Picture a leucine on one strand of a protein, with side chains from two helices of a binder gathered around it. That leucine belongs to our target, a DUF6265 domain-containing protein from Janthinobacterium, and its partner is a 71-residue, three-helix minibinder.

Here is the target: MTLLANTFLAALLGLAATAAQAADKAQPAPATAPATAPATAPATVDKLAWLAGCWHVDGAEPGSGEQWSTAAGGTILGTSRTVKGGKTTAFEFVQIRITEPGQLAYIVQPSGKPPVVFNLLRQDQPNEFIFANLDNDFPSRIIYRHDSERILHASISGTLKGKLSTIDFPMTRARCDTTSSERSR

And here is the starting binder: SSDEQRETVYEILNLQEEAVLAVRQGDMDSVEELLEEIFDLLNTNDLPEAVRASLRNLVAQVERKAREAAQ

Predicted complex (target, then binder):
Amino acid sequence: MTLLANTFLAALLGLAATAAQAADKAQPAPATAPATAPATAPATVDKLAWLAGCWHVDGAEPGSGEQWSTAAGGTILGTSRTVKGGKTTAFEFVQIRITEPGQLAYIVQPSGKPPVVFNLLRQDQPNEFIFANLDNDFPSRIIYRHDSERILHASISGTLKGKLSTIDFPMTRARCDTTSSERSR
Amino acid sequence: SSDEQRETVYEILNLQEEAVLAVRQGDMDSVEELLEEIFDLLNTNDLPEAVRASLRNLVAQVERKAREAAQ
């Protein structure tokens, strides 16, 4: 049953004890958000411009997927949702932005909980983006692979119950409107 | 090759995860062995400097966790 993997993504991220640990490590609210990011920040975010739009989790109930904004103000905004039994059972809010000079981050707030930050690992794979945080119990890695314009392979991985585990979320680009059966082009 | 580079990156990432697990379990002998293996891979493989530096920053997280657990 492939649907169980989708449920675990949102539940594990949102319910990880890191919310309490994040509160313990919580810095003061960013009263001085970095509004002066260098011009290189838009180029880094621009490498993720393909993410914009809507993505449906393959084999999952309608409504399960991700929605991503175009880049503006050095930031990409996104949401994820898991629908099971006709009900939303999990959701996440995400920012992708520069948090320190030269550091792109995936900042997720699962189901209204405090945010958890995953930093981009630099590598020479133009269509694969690995965001990591080894202080988080599970996941410690979030991976987005852009297989084609219409195919996104997201996965989470880390140590779960004493074993290295990976949960996959293959997705296909979809239209963002909710009432049309017209194909996205 | 790009495929060999990618395989090396994932091998190092998996070892870093194993090392974090070993820290949580208090198995500091395994932590030391895993860190040695990670540094051997970082030093003996042809990785772009930006990639190597990113991986080194993650290893620093493991080392910090290990020091905190030993206190």
């Amino acid at each position: 049953m492939t649907l169980l993997a989708n449920t675990f993504l949102a539940a594990l991220l949102g319910l990880a004890a890191t919310a309490a640990q994040a509160a313990d490590k919580a810095q003061p609210a960013p009263a001085t958000a970095p509004a002066t990011a260098p011009a290189t920040a838009p180029a880094t975010v621009d490498k993720l411009a393909w993410l914009a739009g809507c993505w449906h989790v393959d084999g999952a109930e309608p409504g399960s997927g991700e929605q991503w904004s175009t880049a503006a103000g050095g930031t990409i905004l996104g949401t994820s949702r898991t629908v099971k039994g006709g009900k939303t059972t999990a959701f996440e809010f995400v920012q992708i932005r520069i948090t320190e000079p030269g550091q792109l981050a995936y900042i997720v707030q699962p189901s209204g909980k405090p945010p958890v930050v995953f930093n981009l690992l630099r590598q020479d794979q133009p269509n694969e983006f690995i965001f990591a945080n080894l202080d988080n119990d599970f996941p410690s890695r979030i991976i987005y692979r852009h297989d084609s314009e219409r195919i996104l392979h997201a996965s989470i991985s880390g140590t779960l119950k004493g074993k290295l585990s990976t949960i996959d979320f293959p997705m296909t680009r979809a239209r963002c409107d909710t009432t049309s059966s017209e194909r996205s082009r | 090759s790009s495929d060999e580079q990618r395989e090396t990156v994932y091998e190092i990432l998996n070892l870093q995860e194993e090392a974090v697990l070993a820290v949580r379990q208090g198995d500091m002998d395994s932590v030391e062995e895993l860190l040695e293996e990670i540094f051997d891979l970082l030093n003996t493989n042809d990785l772009p400097e930006a990639v190597r530096a990113s991986l080194r920053n993650l290893v620093a997280q493991v080392e910090r966790k290990a020091r905190e657990a030993a206190q």

The leucine is the target's Leu121. The binder's first helix runs from the target's Gln125, past Ile130 and Arg141, to Leu164, while its third helix lies along Leu121, Arg122 and Leu134. Every structure and outcome we discuss is computed, so treat each as a plausible estimate that nobody has measured. Mutations are always in the binder, and each mutant is compared with the current lead, initially the starting design.

## Glu17His

With the starting design as our baseline, Glu17His sharply lowers predicted affinity. The binder's Glu17, in the first helix, hydrogen-bonds to the target's Ser140 and rests against Leu164. The mutant cannot be placed reliably, so we can only infer why: histidine is shorter and lacks the negative charge that suits the target's nearby Arg141.

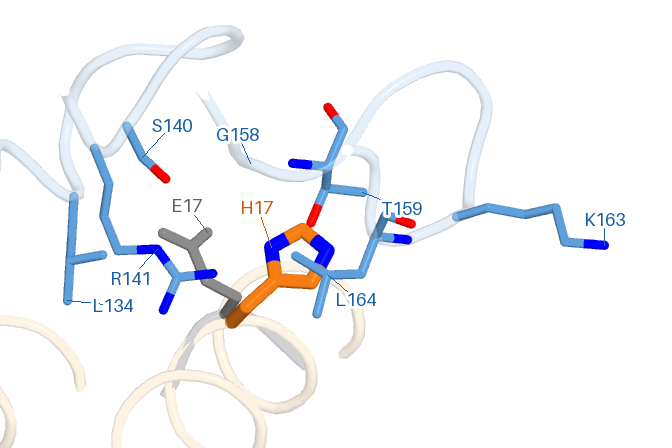
Glu17His laid onto the earlier pose near the target's Ser140, Arg141 and Leu164, with the old side chain gray, the new one orange and target residues blue. Here and below, any dashes link polar atoms that lie close in one sampled model; only those that persist from model to model count as bonds in the text.

## Glu17Met and Val51Asp

Should we make Glu17Met and Val51Asp, predicted recognition deteriorates badly, and the binding position becomes uncertain. Methionine has glutamate's reach but is a poor hydrogen-bond partner for the target's Ser140. Aspartate puts a charge in the third helix, where valine touches the target's Gln123. Either could be costly.

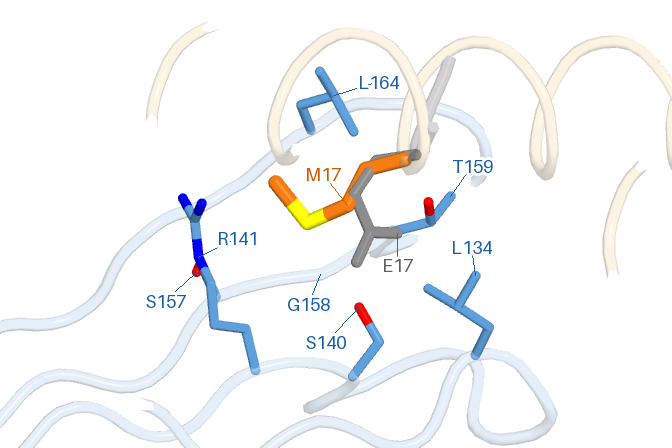
Glu17Met with the target's Leu134, Ser140, Arg141 and Leu164.

## Gln5Ile

Engineer Gln5Ile into the binder, and the target is expected to find it a looser partner. Gln5, early in the first helix, only grazes the target's Asp124, and isoleucine makes no lasting contact. Farther along, the binder's Asn14 loses the target's Leu164 to Glu18, and its Leu21 leaves Thr159. A polar residue may suit this edge better, though the local contacts explain little.

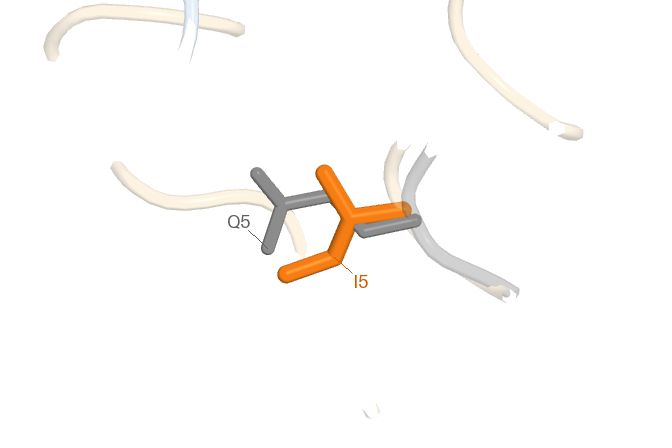
Gln5Ile, with the old binder laid onto the new pose and no target residue close enough to draw.

## Arg6His, Asn14Arg and Ser54Trp

If we make Arg6His, Asn14Arg and Ser54Trp, binding is likely to be far poorer. No dependable pose emerges, and we have several suspects. Histidine gives up Arg6's salt bridge to the target's Glu128. Arginine brings like charge toward the target's Arg141, which Asn14 hydrogen-bonds. And bulky tryptophan replaces a third-helix serine that hydrogen-bonds to the backbone of the target's Arg122.

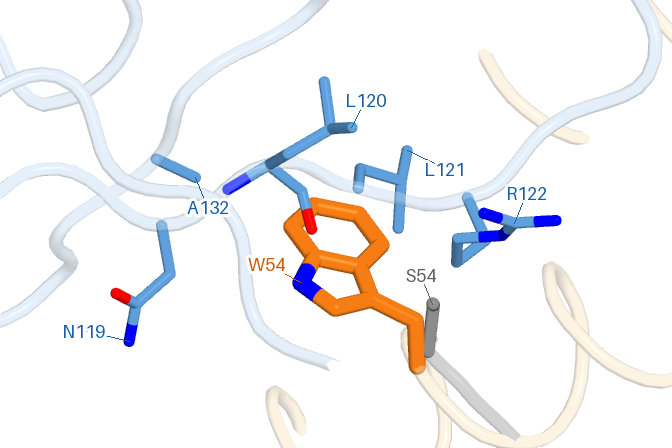
Ser54Trp laid onto the earlier pose, with the target's Leu120, Leu121, Arg122 and Ala132.

## Leu21Val and Leu55Thr

Swapping in Leu21Val and Leu55Thr is predicted to leave a much weaker binder, with no clear placement. Leu21, late in the first helix, lies against the target's Thr159 and Gly162. Leu55, in the third, meets the target's Leu121, and a shorter, polar threonine might cover that greasy neighbor poorly. We cannot separate the two effects.

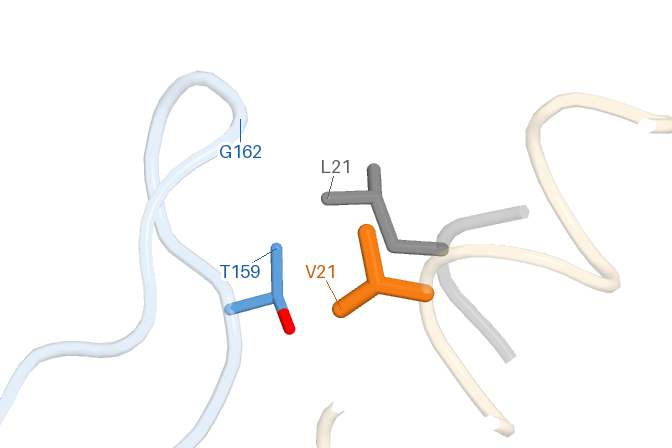
Leu21Val laid onto the earlier pose, with the target's Thr159 and Gly162.

## Val9Glu and Leu55Val

Should the binder carry Val9Glu and Leu55Val, its computed affinity falls steeply, and its position is unresolved. Val9, in the first helix, brushes the target's Leu121 and Gln123, so glutamate would put charge beside a hydrophobic patch. Position 55 is shortened again, this time staying nonpolar. Leucine's reach toward Leu121 may matter, but neither mutant changes it alone.

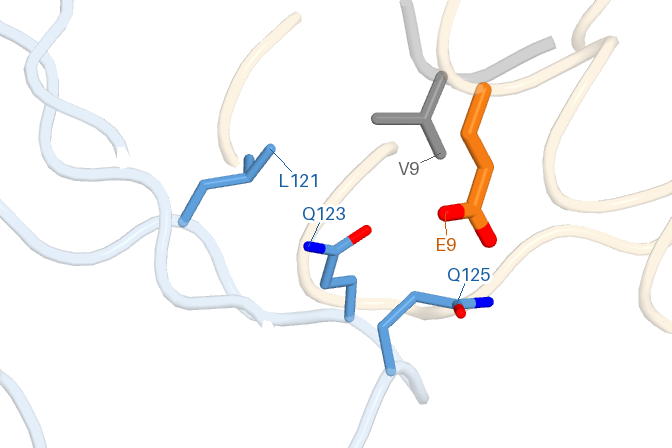
Val9Glu laid onto the earlier pose, with the target's Leu121, Gln123 and Gln125.

## Gln5Asp, Arg6Tyr and Val51Leu

Against the current lead, Gln5Asp, Arg6Tyr and Val51Leu greatly lower modelled affinity. Aspartate finds no partner and may be repelled by the target's Asp124. Tyrosine lies against the target's Gln125 and Glu128, but the salt bridge is gone. Leucine extends beyond Gln123 to the target's Leu121 and Arg122, while the binder's Ser54 stops nestling against Arg122. Lost charge pairing is a plausible cause, though untested alone.

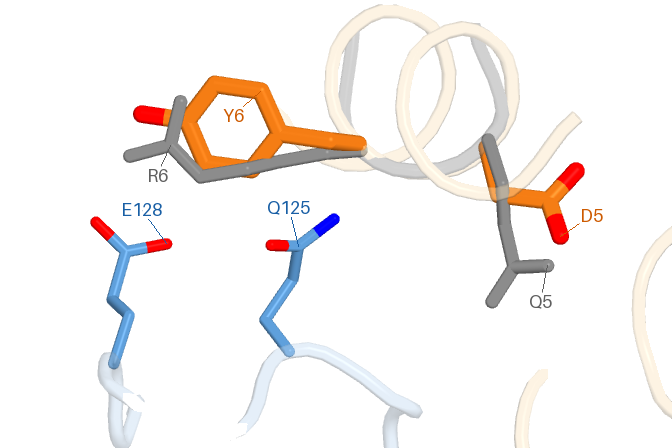
Arg6Tyr and Gln5Asp with the target's Gln125 and Glu128, the old binder laid onto the new pose.

## Ser2Asp, Asn43Asp and Ala50Glu

With Ser2Asp, Asn43Asp and Ala50Glu in place, we expect recognition to deteriorate. Ser2, at the start of the first helix, hydrogen-bonds to the target's Gln125 through both backbone and side chain; aspartate hardly reaches it. Position 43, in the second helix, stays off the interface, and Glu50, in the third, only skims the target's Thr40 and Arg122. The lost hydrogen bonds are the most visible suspect.

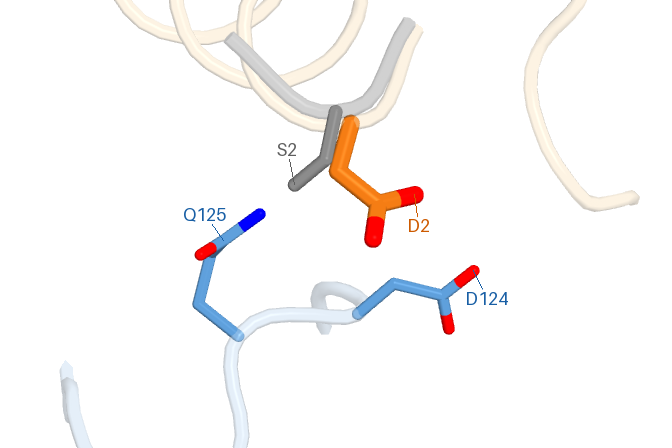
Ser2Asp with the target's Asp124 and Gln125.

## Glu17Tyr

Build in Glu17Tyr, and the target is predicted to find a far looser partner, one that cannot be confidently positioned. Tyrosine can hydrogen-bond, but it is large and neutral. Together with histidine and methionine, this suggests that the spot by the target's Ser140 and Arg141 favors glutamate's particular shape and charge.

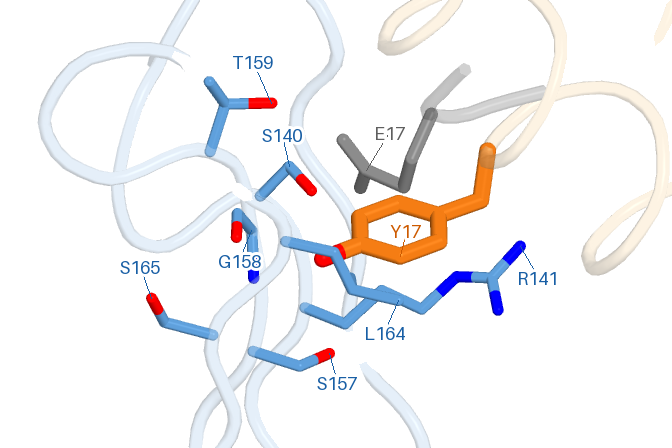
Glu17Tyr with the target's Ser140, Arg141, Thr159 and Leu164.

## Ser54Met

If we make Ser54Met, binding is likely to be much poorer. Serine sits close against the target's Leu121 and Arg122, hydrogen-bonding to the latter's backbone. The mutant yields no trustworthy pose, but methionine, like tryptophan earlier, removes the hydroxyl and adds bulk. Presumably this position needs to stay small and polar.

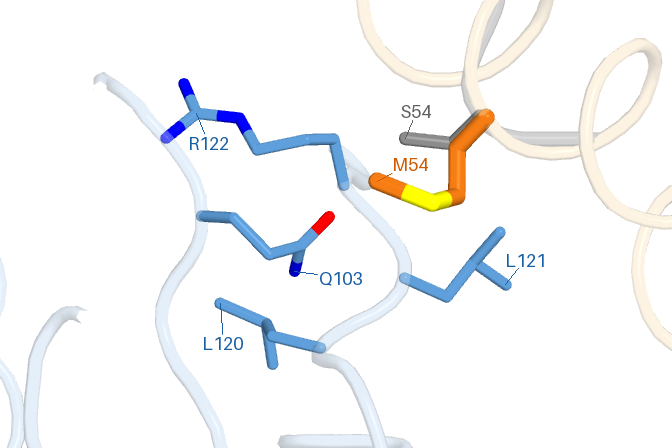
Ser54Met laid onto the earlier pose, with the target's Leu120, Leu121 and Arg122.

## Leu21Glu and Gln61Leu

Swapping in Leu21Glu and Gln61Leu leaves what is modelled as a far weaker binder, without a settled pose. Glutamate brings charge to the contact with the target's Thr159 and Gly162. Leucine might still touch the target's Leu134 from the third helix, but it cannot reproduce Gln61's hydrogen bond to that residue's backbone. Either or both may be responsible.

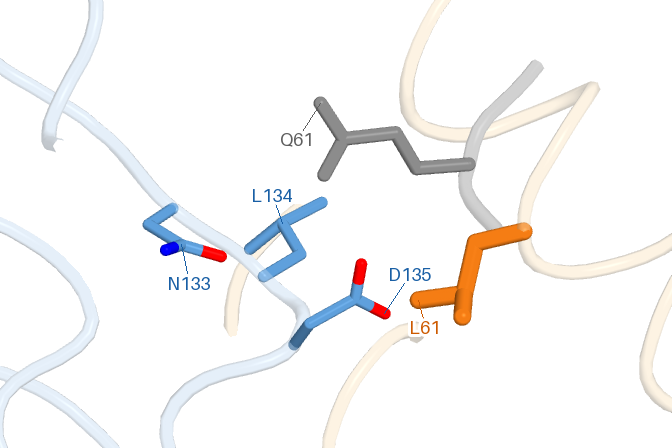
Gln61Leu laid onto the earlier pose, with the target's Asn133, Leu134 and Asp135.

## Tyr10Phe and Lys65Ile

Should the binder carry Tyr10Phe and Lys65Ile, its predicted affinity rises. In the first helix, phenylalanine loses tyrosine's hydrogen bond to the target's Glu128 but keeps the ring against Glu128, Ile130 and Ile143. Late in the third, isoleucine trades a salt bridge with the target's Asp135 for close contact with Leu134 and Asp135. The binder's Arg24 also gains a hydrogen bond to Leu134's backbone. Nonpolar contact may outweigh the polar losses, though neither mutation is isolated. Both go into the new lead.

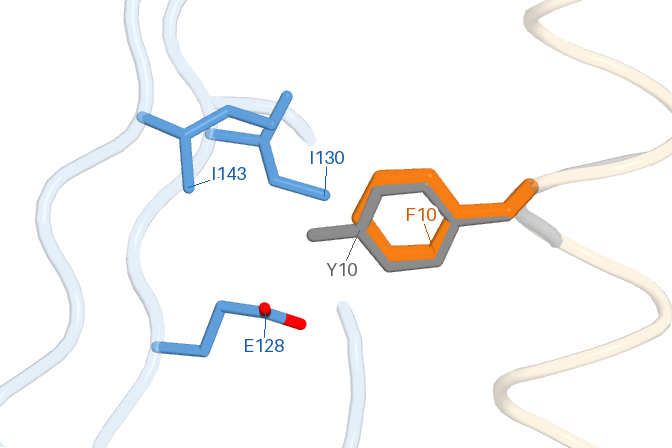
Tyr10Phe with the target's Glu128, Ile130 and Ile143, the old binder laid onto the new pose.

## Gln5Arg, Gln16Leu and Leu21Ile

Taking that lead as baseline, Gln5Arg, Gln16Leu and Leu21Ile raise computed affinity. Arginine turns a glancing contact with the target's Asp124 into a salt bridge, which neither isoleucine nor aspartate could offer. Leu16, like the glutamine before it, just brushes the target's Leu134. Position 21 shifts from the target's Gly162 and Leu164 to Thr159. The salt bridge is an attractive explanation, but the credit belongs to the set, and all three carry forward.

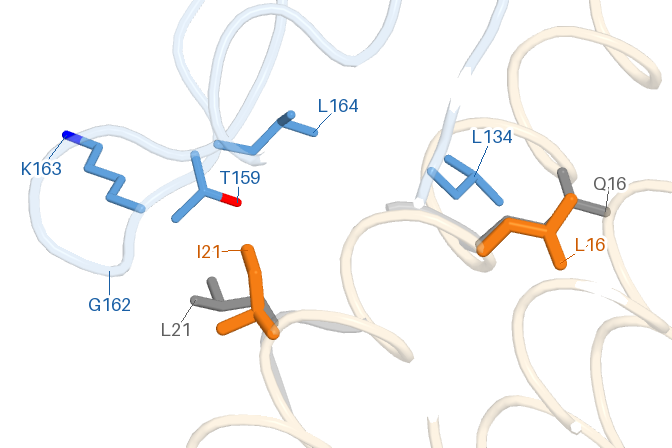
Leu21Ile and Gln16Leu with the target's Leu134, Thr159, Gly162 and Leu164.

## Val51Thr

Should we make Val51Thr, recognition is expected to improve. In the current lead, valine leans on the target's Arg122 and Gln123. Threonine is nearly the same shape, but hydrogen-bonds to Arg122's backbone. Contacts shift elsewhere too, with the binder's Val9 settling onto the target's Leu121 as its Leu58 leaves. A compact, neutral donor seems to suit this backbone, and neither aspartate nor leucine supplies one. This mutant becomes the lead.

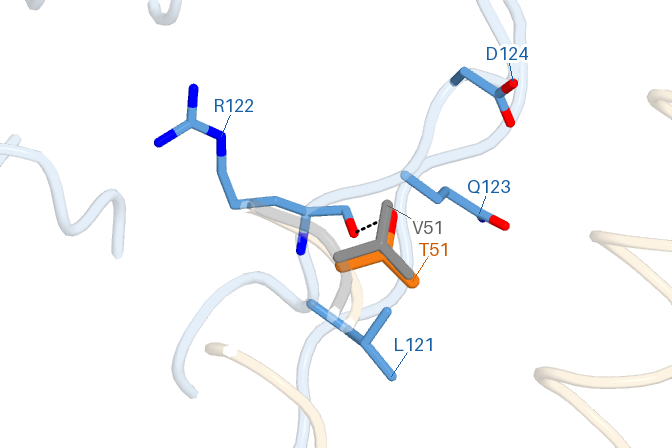
Val51Thr with the target's Leu121, Arg122, Gln123 and Asp124.

## Asn14Tyr

Introduce Asn14Tyr, and the target should find an essentially unchanged partner, as modelled. Tyrosine keeps asparagine's contact with the target's Leu164 but drops the hydrogen bond to Arg141, while the binder's Glu18 also reaches Leu164. That bond appears dispensable, or else compensated. The lead keeps asparagine.

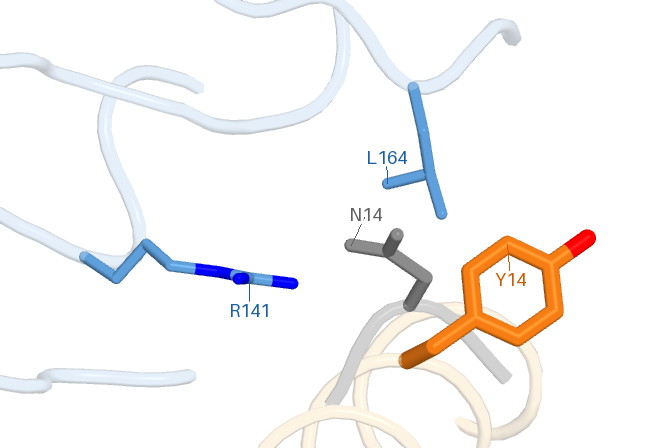
Asn14Tyr with the target's Arg141 and Leu164.

## Phe10His and Leu13Ala

If we make Phe10His and Leu13Ala, binding is likely to be comparable. Histidine regains a hydrogen bond to the target's Glu128 and stays on Ile130, but loses Ile143. Alanine still touches the target's Arg141 while giving up Leu121 and Ile130. The binder's Glu17 adds a hydrogen bond to the target's Ser157, so polar gains may offset the lost hydrophobic contact. The lead stands.

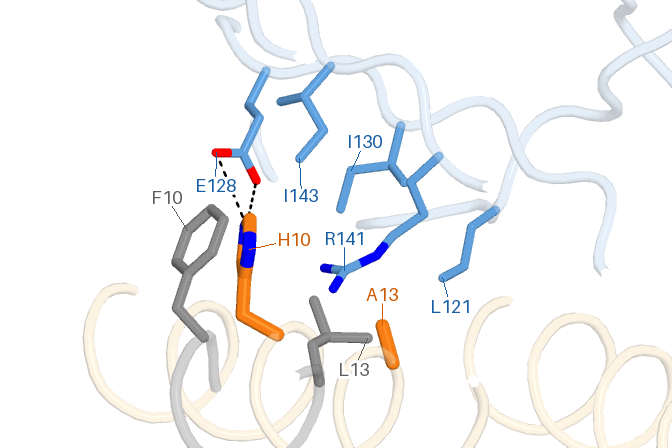
Phe10His and Leu13Ala with the target's Leu121, Glu128, Ile130, Arg141 and Ile143.

## Ile21Ala, Ala50Pro and Glu63Phe

Swapping in Ile21Ala, Ala50Pro and Glu63Phe is predicted to leave an about equally good binder. Alanine keeps the target's Thr159 but releases Gly162 and Lys163. Proline touches the target's Arg122 as alanine did, and position 63, in the third helix, stays clear of the target. The binder's Arg24 gains hydrogen bonds to the backbone of the target's Leu134 and Asp135, perhaps compensating. Bulk at 21 looks optional here, which casts more suspicion on Leu55Thr in the earlier pair. None of these mutations is kept.

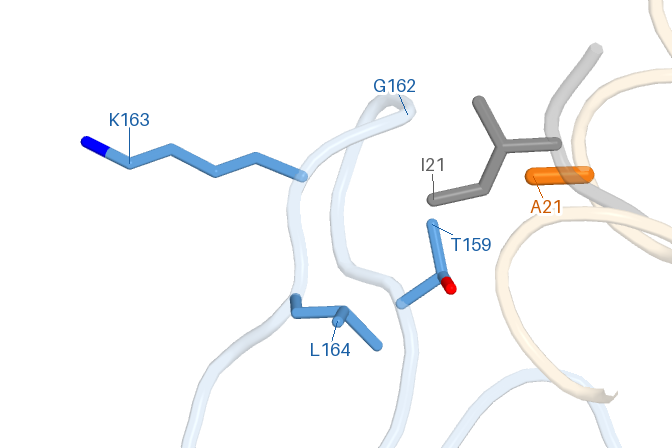
Ile21Ala with the target's Thr159, Gly162, Lys163 and Leu164.

## What this target wants

The best design overall carries Gln5Arg, Tyr10Phe, Gln16Leu, Leu21Ile, Val51Thr and Lys65Ile. It is predicted to bind far better than the start, with a confidently modelled interface.

Here is its sequence: SSDERRETVFEILNLLEEAVIAVRQGDMDSVEELLEEIFDLLNTNDLPEATRASLRNLVAQVERIAREAAQ

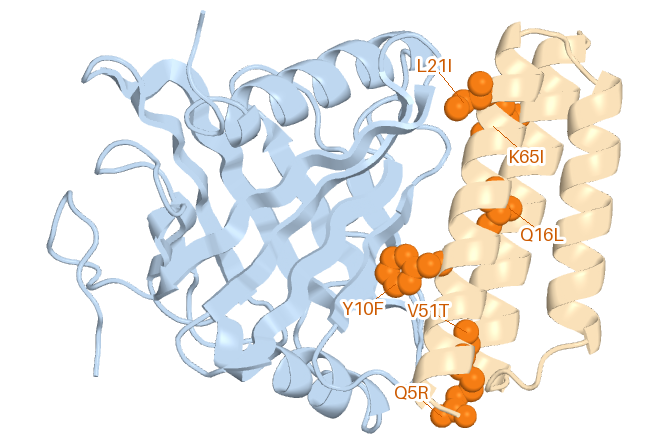
The final complex, with the target pale blue, the binder pale orange and side chains that differ from the start as orange spheres.

The predictions most clearly favor glutamate at binder position 17, facing the target's Ser140 and Arg141, and small hydroxyl side chains at 51 and 54, facing Arg122's backbone.

With less certainty, since these positions changed in combination, they favor arginines at 5 and 6 for the target's Asp124 and Glu128, serine at 2 for Gln125, and glutamine at 61 for Leu134's backbone. They also favor nonpolar residues at 9 and 55 against Leu121, a ring at 10 over Ile130, and isoleucine at 65 beside Leu134. Positions 13, 14 and 21 look more forgiving.

What they suggest avoiding is replacing Glu17, enlarging Ser54 or putting isoleucine at 5, and, more tentatively, shortening Leu55 or placing acids at 2, 5, 9, 21 or 51.